The starting design was an antibody Fv that sat against an acidic helix of a rhodanese domain-containing protein and the strands and loops beside it. VH made most of the contacts, and VL joined in through CDR-L3.

Target sequence: MKKSKFLLLIGLGVSMSLSTSLAYAEEAEAYRETKLGLYLSAEEAYELIQEDDSAVLIDVRDPIEIKFTGFAEPTDIHVPWVLADREQFDDKSETWPSKKNTGFESQVKAEIEALDVDQNDPIIVMCRSGATRSAPAVDVITDMGYSEVYSVTDGFEGSKLEDGDSGGVRAKDGWRNSGLPWSYKINPDVVWKPEN

Starting design: VH: QVQLVQSGAEVKKPGASVKVSCKAFGYTFTDRIMHWVRQAPGQGLEWVGWIFPAVGKTRYAQKFQGRVTMTRDTSISTAYMELSRLRSDDTAVYYCARRESDSRDLSLGYWGQGTMVTVSS VL: DIQMTQSPSSVSASVGDRVTIACQASQSIKDDLNWYQQRPGKAPQLLIYKASSLHSGVPSRFSGSGSGTDFTLTINSLQPEDFATYYCQQYKGYPRTFGGGTKLEIK

In silico complex, binder last:
Amino acid sequence: MKKSKFLLLIGLGVSMSLSTSLAYAEEAEAYRETKLGLYLSAEEAYELIQEDDSAVLIDVRDPIEIKFTGFAEPTDIHVPWVLADREQFDDKSETWPSKKNTGFESQVKAEIEALDVDQNDPIIVMCRSGATRSAPAVDVITDMGYSEVYSVTDGFEGSKLEDGDSGGVRAKDGWRNSGLPWSYKINPDVVWKPEN
Amino acid sequence: QVQLVQSGAEVKKPGASVKVSCKAFGYTFTDRIMHWVRQAPGQGLEWVGWIFPAVGKTRYAQKFQGRVTMTRDTSISTAYMELSRLRSDDTAVYYCARRESDSRDLSLGYWGQGTMVTVSS
Amino acid sequence: DIQMTQSPSSVSASVGDRVTIACQASQSIKDDLNWYQQRPGKAPQLLIYKASSLHSGVPSRFSGSGSGTDFTLTINSLQPEDFATYYCQQYKGYPRTFGGGTKLEIK
Repeated sequence: MKKSKFLLLIGLGVSMSLSTSLAYAEEAEAYRETKLGLYLSAEEAYELIQEDDSAVLIDVRDPIEIKFTGFAEPTDIHVPWVLADREQFDDKSETWPSKKNTGFESQVKAEIEALDVDQNDPIIVMCRSGATRSAPAVDVITDMGYSEVYSVTDGFEGSKLEDGDSGGVRAKDGWRNSGLPWSYKINPDVVWKPEN
Repeated sequence: QVQLVQSGAEVKKPGASVKVSCKAFGYTFTDRIMHWVRQAPGQGLEWVGWIFPAVGKTRYAQKFQGRVTMTRDTSISTAYMELSRLRSDDTAVYYCARRESDSRDLSLGYWGQGTMVTVSS
Repeated sequence: DIQMTQSPSSVSASVGDRVTIACQASQSIKDDLNWYQQRPGKAPQLLIYKASSLHSGVPSRFSGSGSGTDFTLTINSLQPEDFATYYCQQYKGYPRTFGGGTKLEIK
């Protein structure tokens, strides 16, 4: 009888569809994953910062993002993971591509050491909207010997609105949209100062 | 309307353990650190520690380190404090408490009703 | 540990009186100080946070002041419901510590 062949085709179709969706979800989650597996939302990060005065907040955004979108008030360290490369043009995104800050590791290490951060102190790393920059930055810091390093999953600006007058505007979740303390004022002792 | 509801009174013998529960209502349980504070009869308040339900991180006063364990069950929005090797001077009312939601400071604005733990022979 | 010393340990006063309760930290805590009221048989209730900010719903006869190491709670025109025990609490460092309390009694 042909039932087993038909069931195999249905099973393969359902399995392939589910496997494709699961594989895509796993790939999206994989680039957000960190070696320690420690994650916080912006609200959870702020709660920890308020309750544990040894906690350190690191902003890894481009300085220009801070200038125009704001700065989380309890930020202790600012070292960009990437910078806009204004000497190049990316035809796909129709804007400047990002360029790795090749000095990130040495710069963030110097800032952490200047604050006398213990290897067991909480370190919280935040970027713009998710874990794209904060997750790999967390792993760099973890490899320095720090044992409690969190990636902030929704970032400073949060997610984009799906619909409405300002579709595509970042106004959902994240540090700023959660009513956490921020302003356009910067702390000159914290903000990144490029030497090169 | 944030509310913290604790388990009932306990009577224990010296050397036993006690586990007090605190069920949270009216907010996202994982978003806020839960504190535990005790008060011996006729005495003042003493901070025991806290748990952060989002990640299970704990911090204990050194006096309780090694005897206290704080846990949580996020599926039922409940925090637990277990104190082992009980002594008569552990007799106290044990409170869970949470930071005030409209304050950016460490002000404990929400308190459970308290759980009396009596340690006697 | 940051020690919190409250004085007096008790005070007797009449309805309508003004009472001042002192709290002293063993080191600077800036303004990281809270005040709590505890009525007999009840959980503590927040009165004042960040040394001087009045918690929502607290009557304006309560006020807090101070910074660094020296803090005061003032109750103007005492009411019958104000007879309770008052605690200061620092949150500058770990462990979080409370003062020993001040019991306010009817004269």

With each chain numbered sequentially, CDR-H1 and CDR-H2 lay along target Glu44, Glu47 and Glu51, and CDR-H2 also reached target Glu148 and Tyr150. CDR-H3 and CDR-L3 met near the end of the helix, around target Glu51. All structures and outcomes here were computed rather than measured, so real binding may differ. Each design was compared with the parent sequence, meaning the best one up to that point.

With VH I33E, the binder was predicted to rank far below the parent sequence. Ile33 had rested against target Glu47 and Glu51, with a backbone hydrogen bond to Glu47, and the mutant could not be placed reliably. A carboxylate so close to those glutamates was probably repelled.

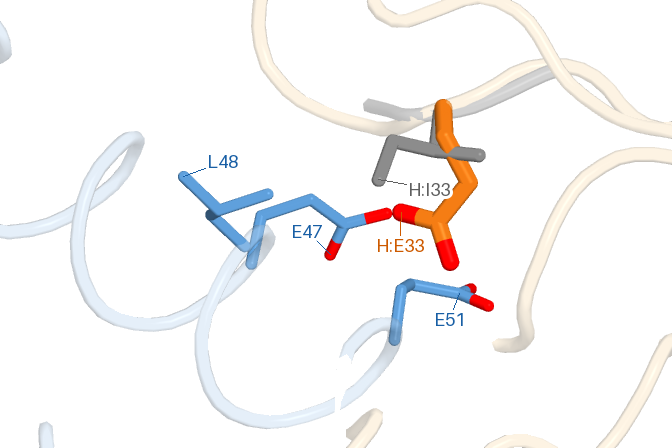
VH I33E laid onto the parent's pose, with the old side chain in gray, the new one in orange and target Glu47, Leu48 and Glu51 in blue. Only one of the repeated predictions is pictured each time, with dashes for its possible hydrogen bonds; the text counts only contacts that most of the models share.

VH L106P moved predicted binding up and was carried forward. Leu106 in CDR-H3 had lain against target Gln50 and Glu51, which proline only grazed. The contacts did not explain the gain, though proline may have stiffened the loop in a suitable shape.

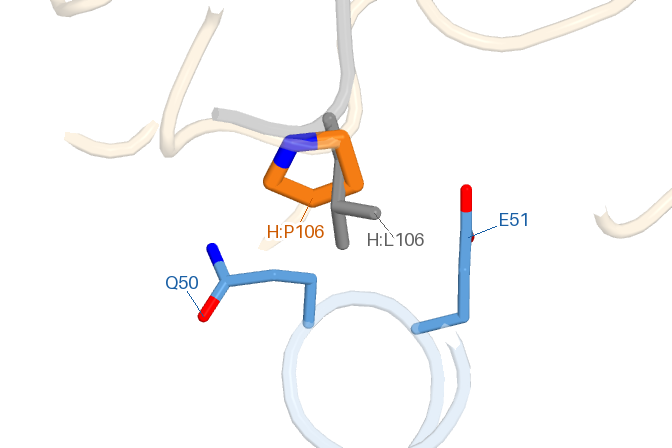
VH L106P beside target Gln50 and Glu51.

VH K57Y was classed as reducing predicted affinity. Lys57 in CDR-H2 had leaned on target Leu48 and formed a salt bridge with Glu148, whereas tyrosine lay against target Leu38 and Tyr150. Elsewhere, VH Arg99 gained a salt bridge to target Glu51 and VH Arg104 lost a backbone hydrogen bond to target Gln50. The new contacts apparently did not make up for the lysine's charge pairing.

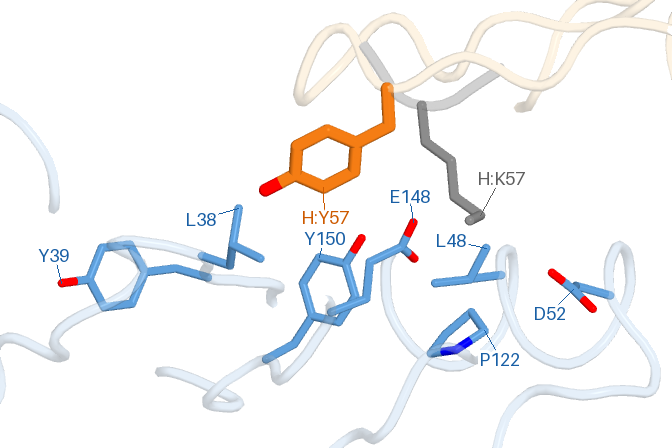
VH K57Y among target Leu38, Leu48, Glu148 and Tyr150.

VH K57F appeared highly detrimental to modelled binding. No dependable pose emerged to show where the ring went. Like tyrosine, phenylalanine could not pair with target Glu148 as lysine had, and without a hydroxyl it may have suited this charged edge even less.

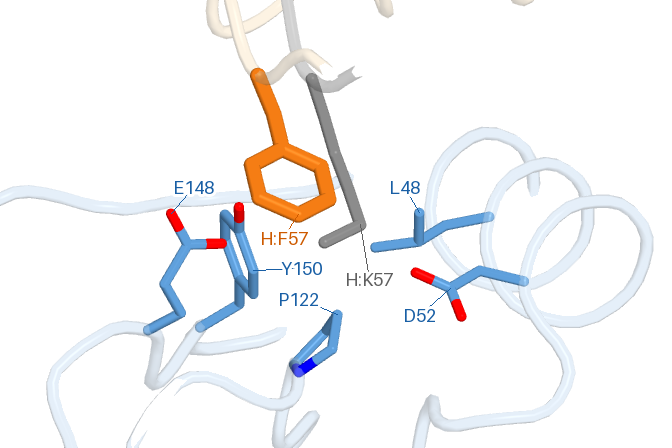
VH K57F near target Leu48, Asp52, Glu148 and Tyr150.

For the VH R104Y design, expected affinity was lower than for the parent sequence. Arg104 in CDR-H3 had formed a salt bridge with target Glu73. Tyrosine kept the backbone hydrogen bond to target Gln50 and the contact with Pro181, and added packing against Tyr46. A flexible, positive side chain seemed to be worth more here than extra aromatic surface.

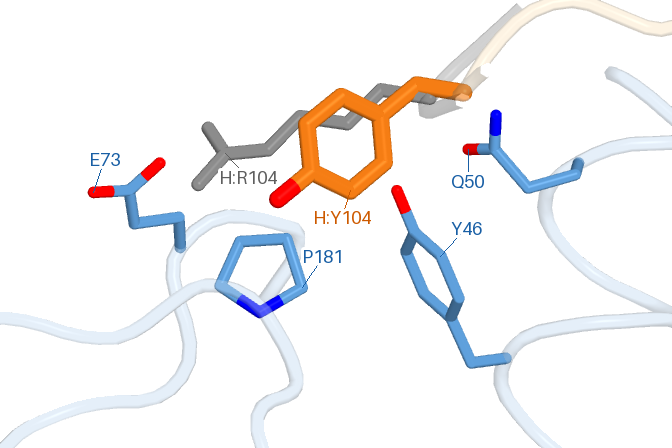
VH R104Y with target Tyr46, Gln50, Glu73 and Pro181.

Introduced into the parent sequence, VH R99Y produced a large loss in predicted binding. Arg99, at the base of CDR-H3, had paired with target Glu47 and touched Gln50, while the mutant's placement was uncertain. The mutation removed a charge, but the trouble may instead have been fitting a broad, rigid ring against the helix.

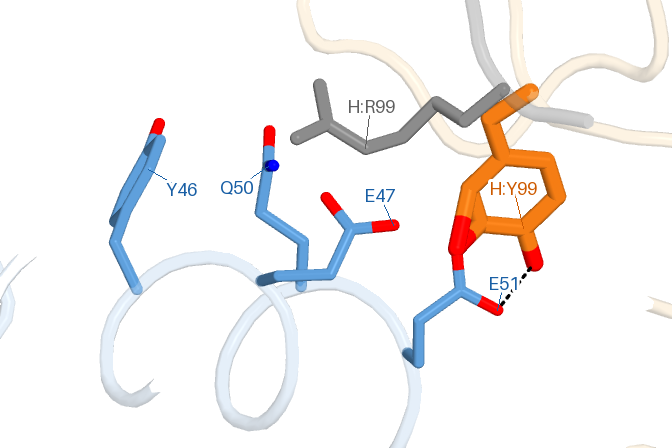
VH R99Y facing target Tyr46, Glu47, Gln50 and Glu51.

With VH A54V, the design ranked above the parent sequence in predicted binding and replaced it. Alanine and valine at this CDR-H2 position both touched target Glu44, and VH Asp31 now settled against that glutamate too. The branched side chain probably gave a snugger fit along the aliphatic stem of Glu44.

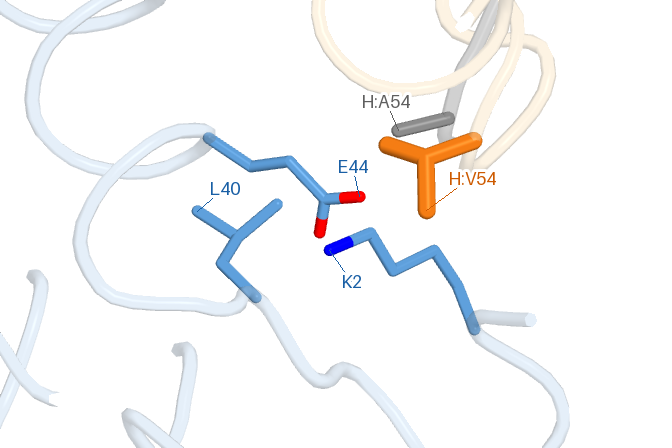
VH A54V next to target Lys2, Leu40 and Glu44.

VH V54S brought computed binding down from that of the new parent sequence. Serine stayed in contact with target Glu44 and added a hydrogen bond to it. However, VH Asp31 lost its packing there, and VL Arg96 lost a salt bridge with target Glu51. A hydroxyl that must give up water to bond was probably a poor trade for valine's nonpolar bulk.

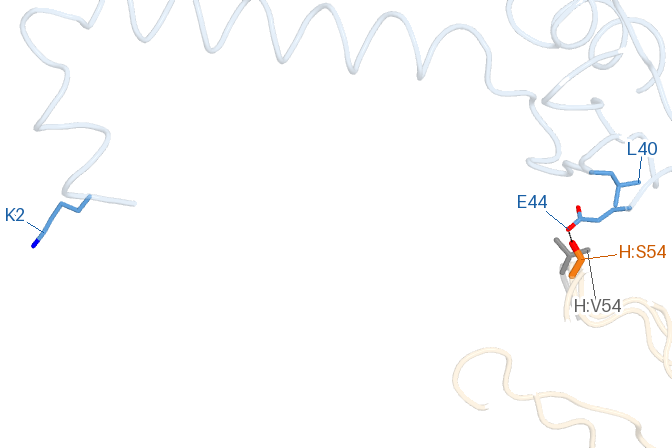
VH V54S with target Lys2, Leu40 and Glu44.

VH R59F was rated about neutral for predicted affinity and was not kept. Arg59 in CDR-H2 had made a salt bridge with target Asp52, while phenylalanine found no lasting partner on the target. That bridge seemed to contribute little, as is common for charge pairs open to water.

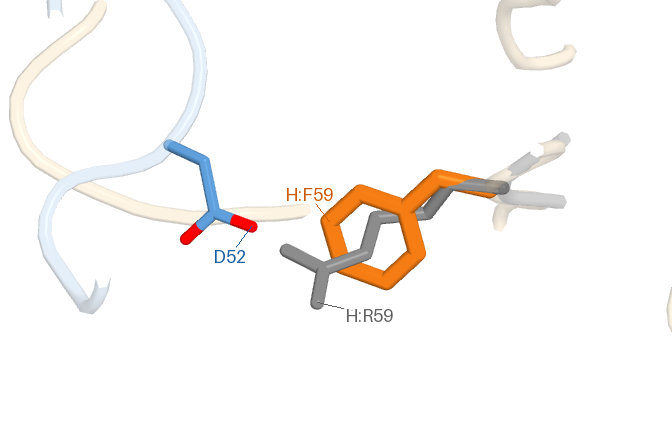
VH R59F near target Asp52.

VH K57E appeared severely damaging to predicted binding. It put an acid where lysine had paired with target Glu148, and the design had no well-defined position on the target. Repulsion was the likely cause, and together with the aromatic replacements this pointed to a need for positive charge at VH 57.

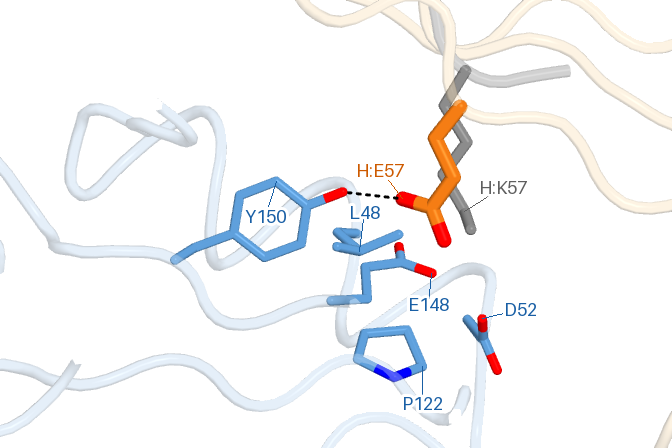
VH K57E among target Leu48, Asp52, Glu148 and Tyr150.

The VH V54H design had lower modelled affinity than the parent sequence. Histidine touched target Glu44 as valine had, and also hydrogen-bonded to it and to the backbone of target Tyr39. As with serine, added polar bonding did not pay, suggesting that the site preferred a compact, nonpolar group.

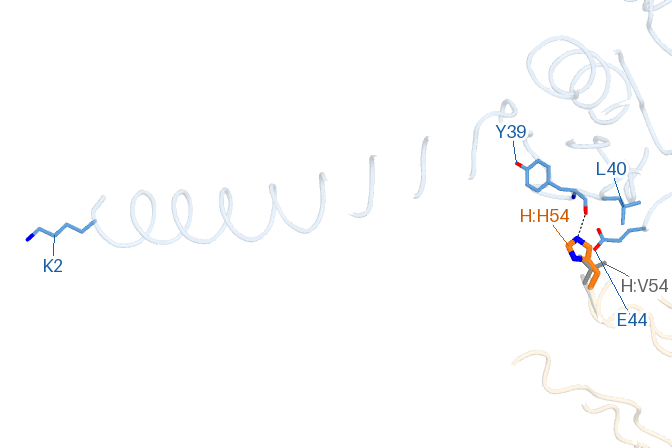
VH V54H beside target Tyr39, Leu40 and Glu44.

Placed in the parent sequence, VL Y94P produced little net change in predicted binding, so tyrosine stayed. Tyr94 in CDR-L3 had hydrogen-bonded to the backbone of target Glu51, while proline nestled against target Glu51, Asp52 and Asp53. VH Arg32 gained a salt bridge to target Glu47 and VH Ser103 a hydrogen bond to the backbone of target Gly179, but VH Arg104 lost its bond to target Gln50. These changes may have roughly cancelled.

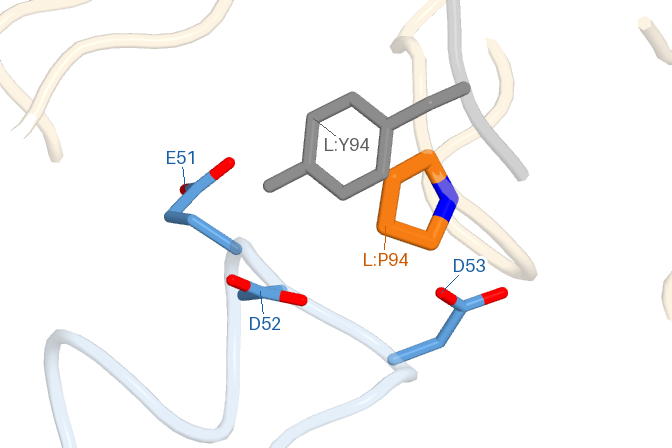
VL Y94P with target Glu51, Asp52 and Asp53, the parent laid onto the new pose.

With VH D31S, the design was expected to bind better than the parent sequence, and the mutation was retained. Asp31 in CDR-H1 had held a negative charge close to target Glu43 and Glu44. Serine preserved the packing against Glu44 and hydrogen-bonded to it. Relief of repulsion probably helped, perhaps along with the new bond.

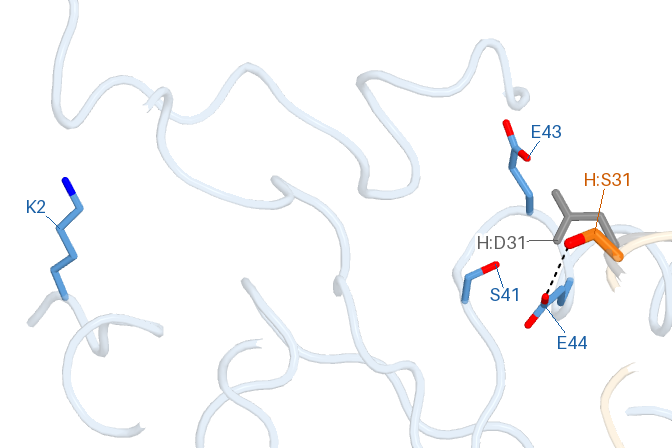
VH D31S near target Ser41, Glu43 and Glu44.

VH F52N sent predicted binding sharply down. The Phe52 ring in CDR-H2 had spanned target Leu40, Glu44 and Glu47, and with asparagine no trustworthy arrangement of the complex was found. A small polar amide presumably could not cover the leucine and the glutamate stems in the same way.

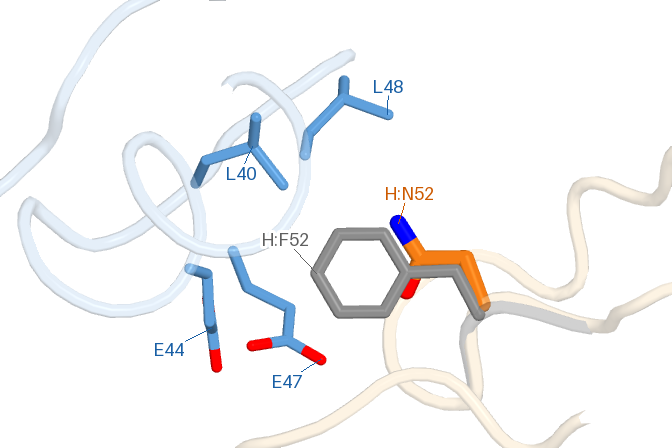
VH F52N laid onto the parent's pose, with target Leu40, Glu44, Glu47 and Leu48.

VH R32G was predicted to be affinity-reducing. Arg32 in CDR-H1 had lain along target Glu47 and formed a salt bridge with it, whereas glycine hardly reached it. Neighbouring VH Ser31 also lost its hydrogen bond to target Glu44, so the cost may have included a looser loop as well as the missing charge.

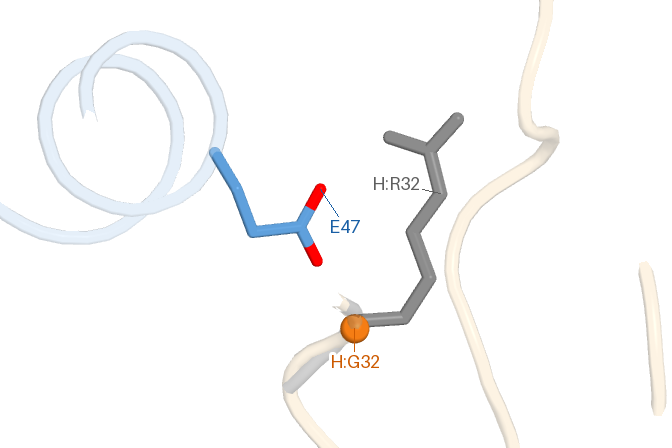
VH R32G beside target Glu47.

VH F52I appeared strongly detrimental to computed binding. The Fv took a different pose, with Ile52 against target Ala110, Glu111 and Ala114 instead of the Leu40, Glu44 and Glu47 that phenylalanine had covered. Taken with the asparagine result, this suggested that the original site needed the breadth of a flat ring and that hydrophobicity alone was not enough.

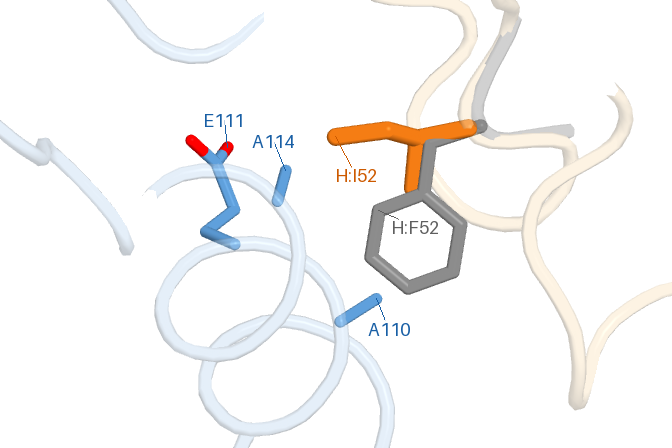
VH F52I with target Ala110, Glu111 and Ala114, the parent laid onto the new pose.

For VH R99L, predicted affinity was similar to that of the parent sequence, which was left unchanged. Leucine gave up the arginine's salt bridge to target Glu47 and only brushed Glu47 and Glu51. The charge therefore seemed dispensable, making ring bulk or shape the likelier reason for the earlier loss with tyrosine.

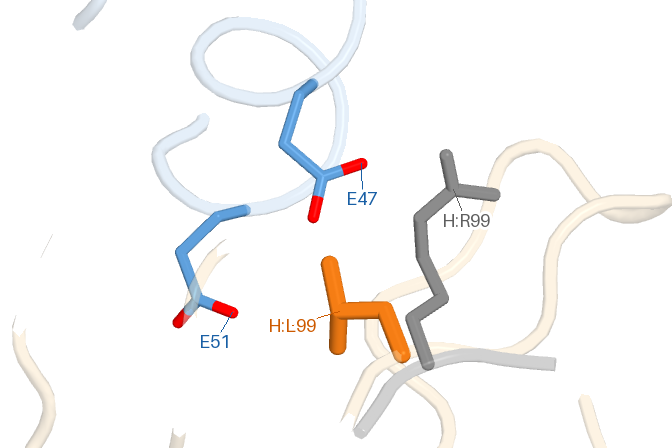
VH R99L facing target Glu47 and Glu51.

The best design overall carried VH D31S, A54V and L106P. It ranked far above the starting design in predicted binding, and its interface was modelled with confidence.

Final design: VH: QVQLVQSGAEVKKPGASVKVSCKAFGYTFTSRIMHWVRQAPGQGLEWVGWIFPVVGKTRYAQKFQGRVTMTRDTSISTAYMELSRLRSDDTAVYYCARRESDSRDPSLGYWGQGTMVTVSS VL: DIQMTQSPSSVSASVGDRVTIACQASQSIKDDLNWYQQRPGKAPQLLIYKASSLHSGVPSRFSGSGSGTDFTLTINSLQPEDFATYYCQQYKGYPRTFGGGTKLEIK

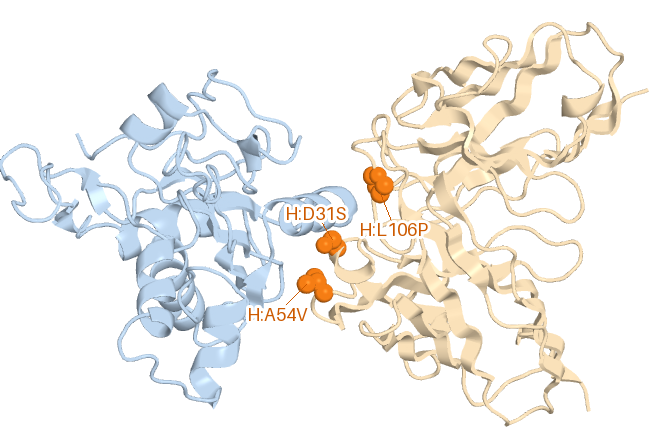
The whole final complex, with the target in pale blue, the binder in pale orange and the side chains changed by VH D31S, A54V and L106P as orange spheres.

On this target, the predictions favored nonpolar packing along the acidic helix, with positive charges at selected points around it. VH Phe52 supplied an aromatic ring over target Leu40, Glu44 and Glu47, VH Ile33 an uncharged surface against target Glu47 and Glu51, and VH Lys57 a positive partner for target Glu148. Arginine was preferred to the replacements tried at VH 32 and 104. The fit was best with a small, neutral hydrogen-bond donor at VH 31, a compact branched residue at VH 54 and proline at VH 106. VH His35 and VL Arg96 also held target Glu51, and VH Val55 touched target Tyr150, but these were never varied.

There was more freedom at VH 59, VH 99 and VL 94, which accepted phenylalanine, leucine and proline respectively. The predictions argued against acids at VH 31, 33 and 57, against the aromatic residues tried at VH 57, 99 and 104, and against removing the ring at VH 52. They also disfavored glycine at VH 32 and polar replacements for valine at VH 54, even though the latter added hydrogen bonds.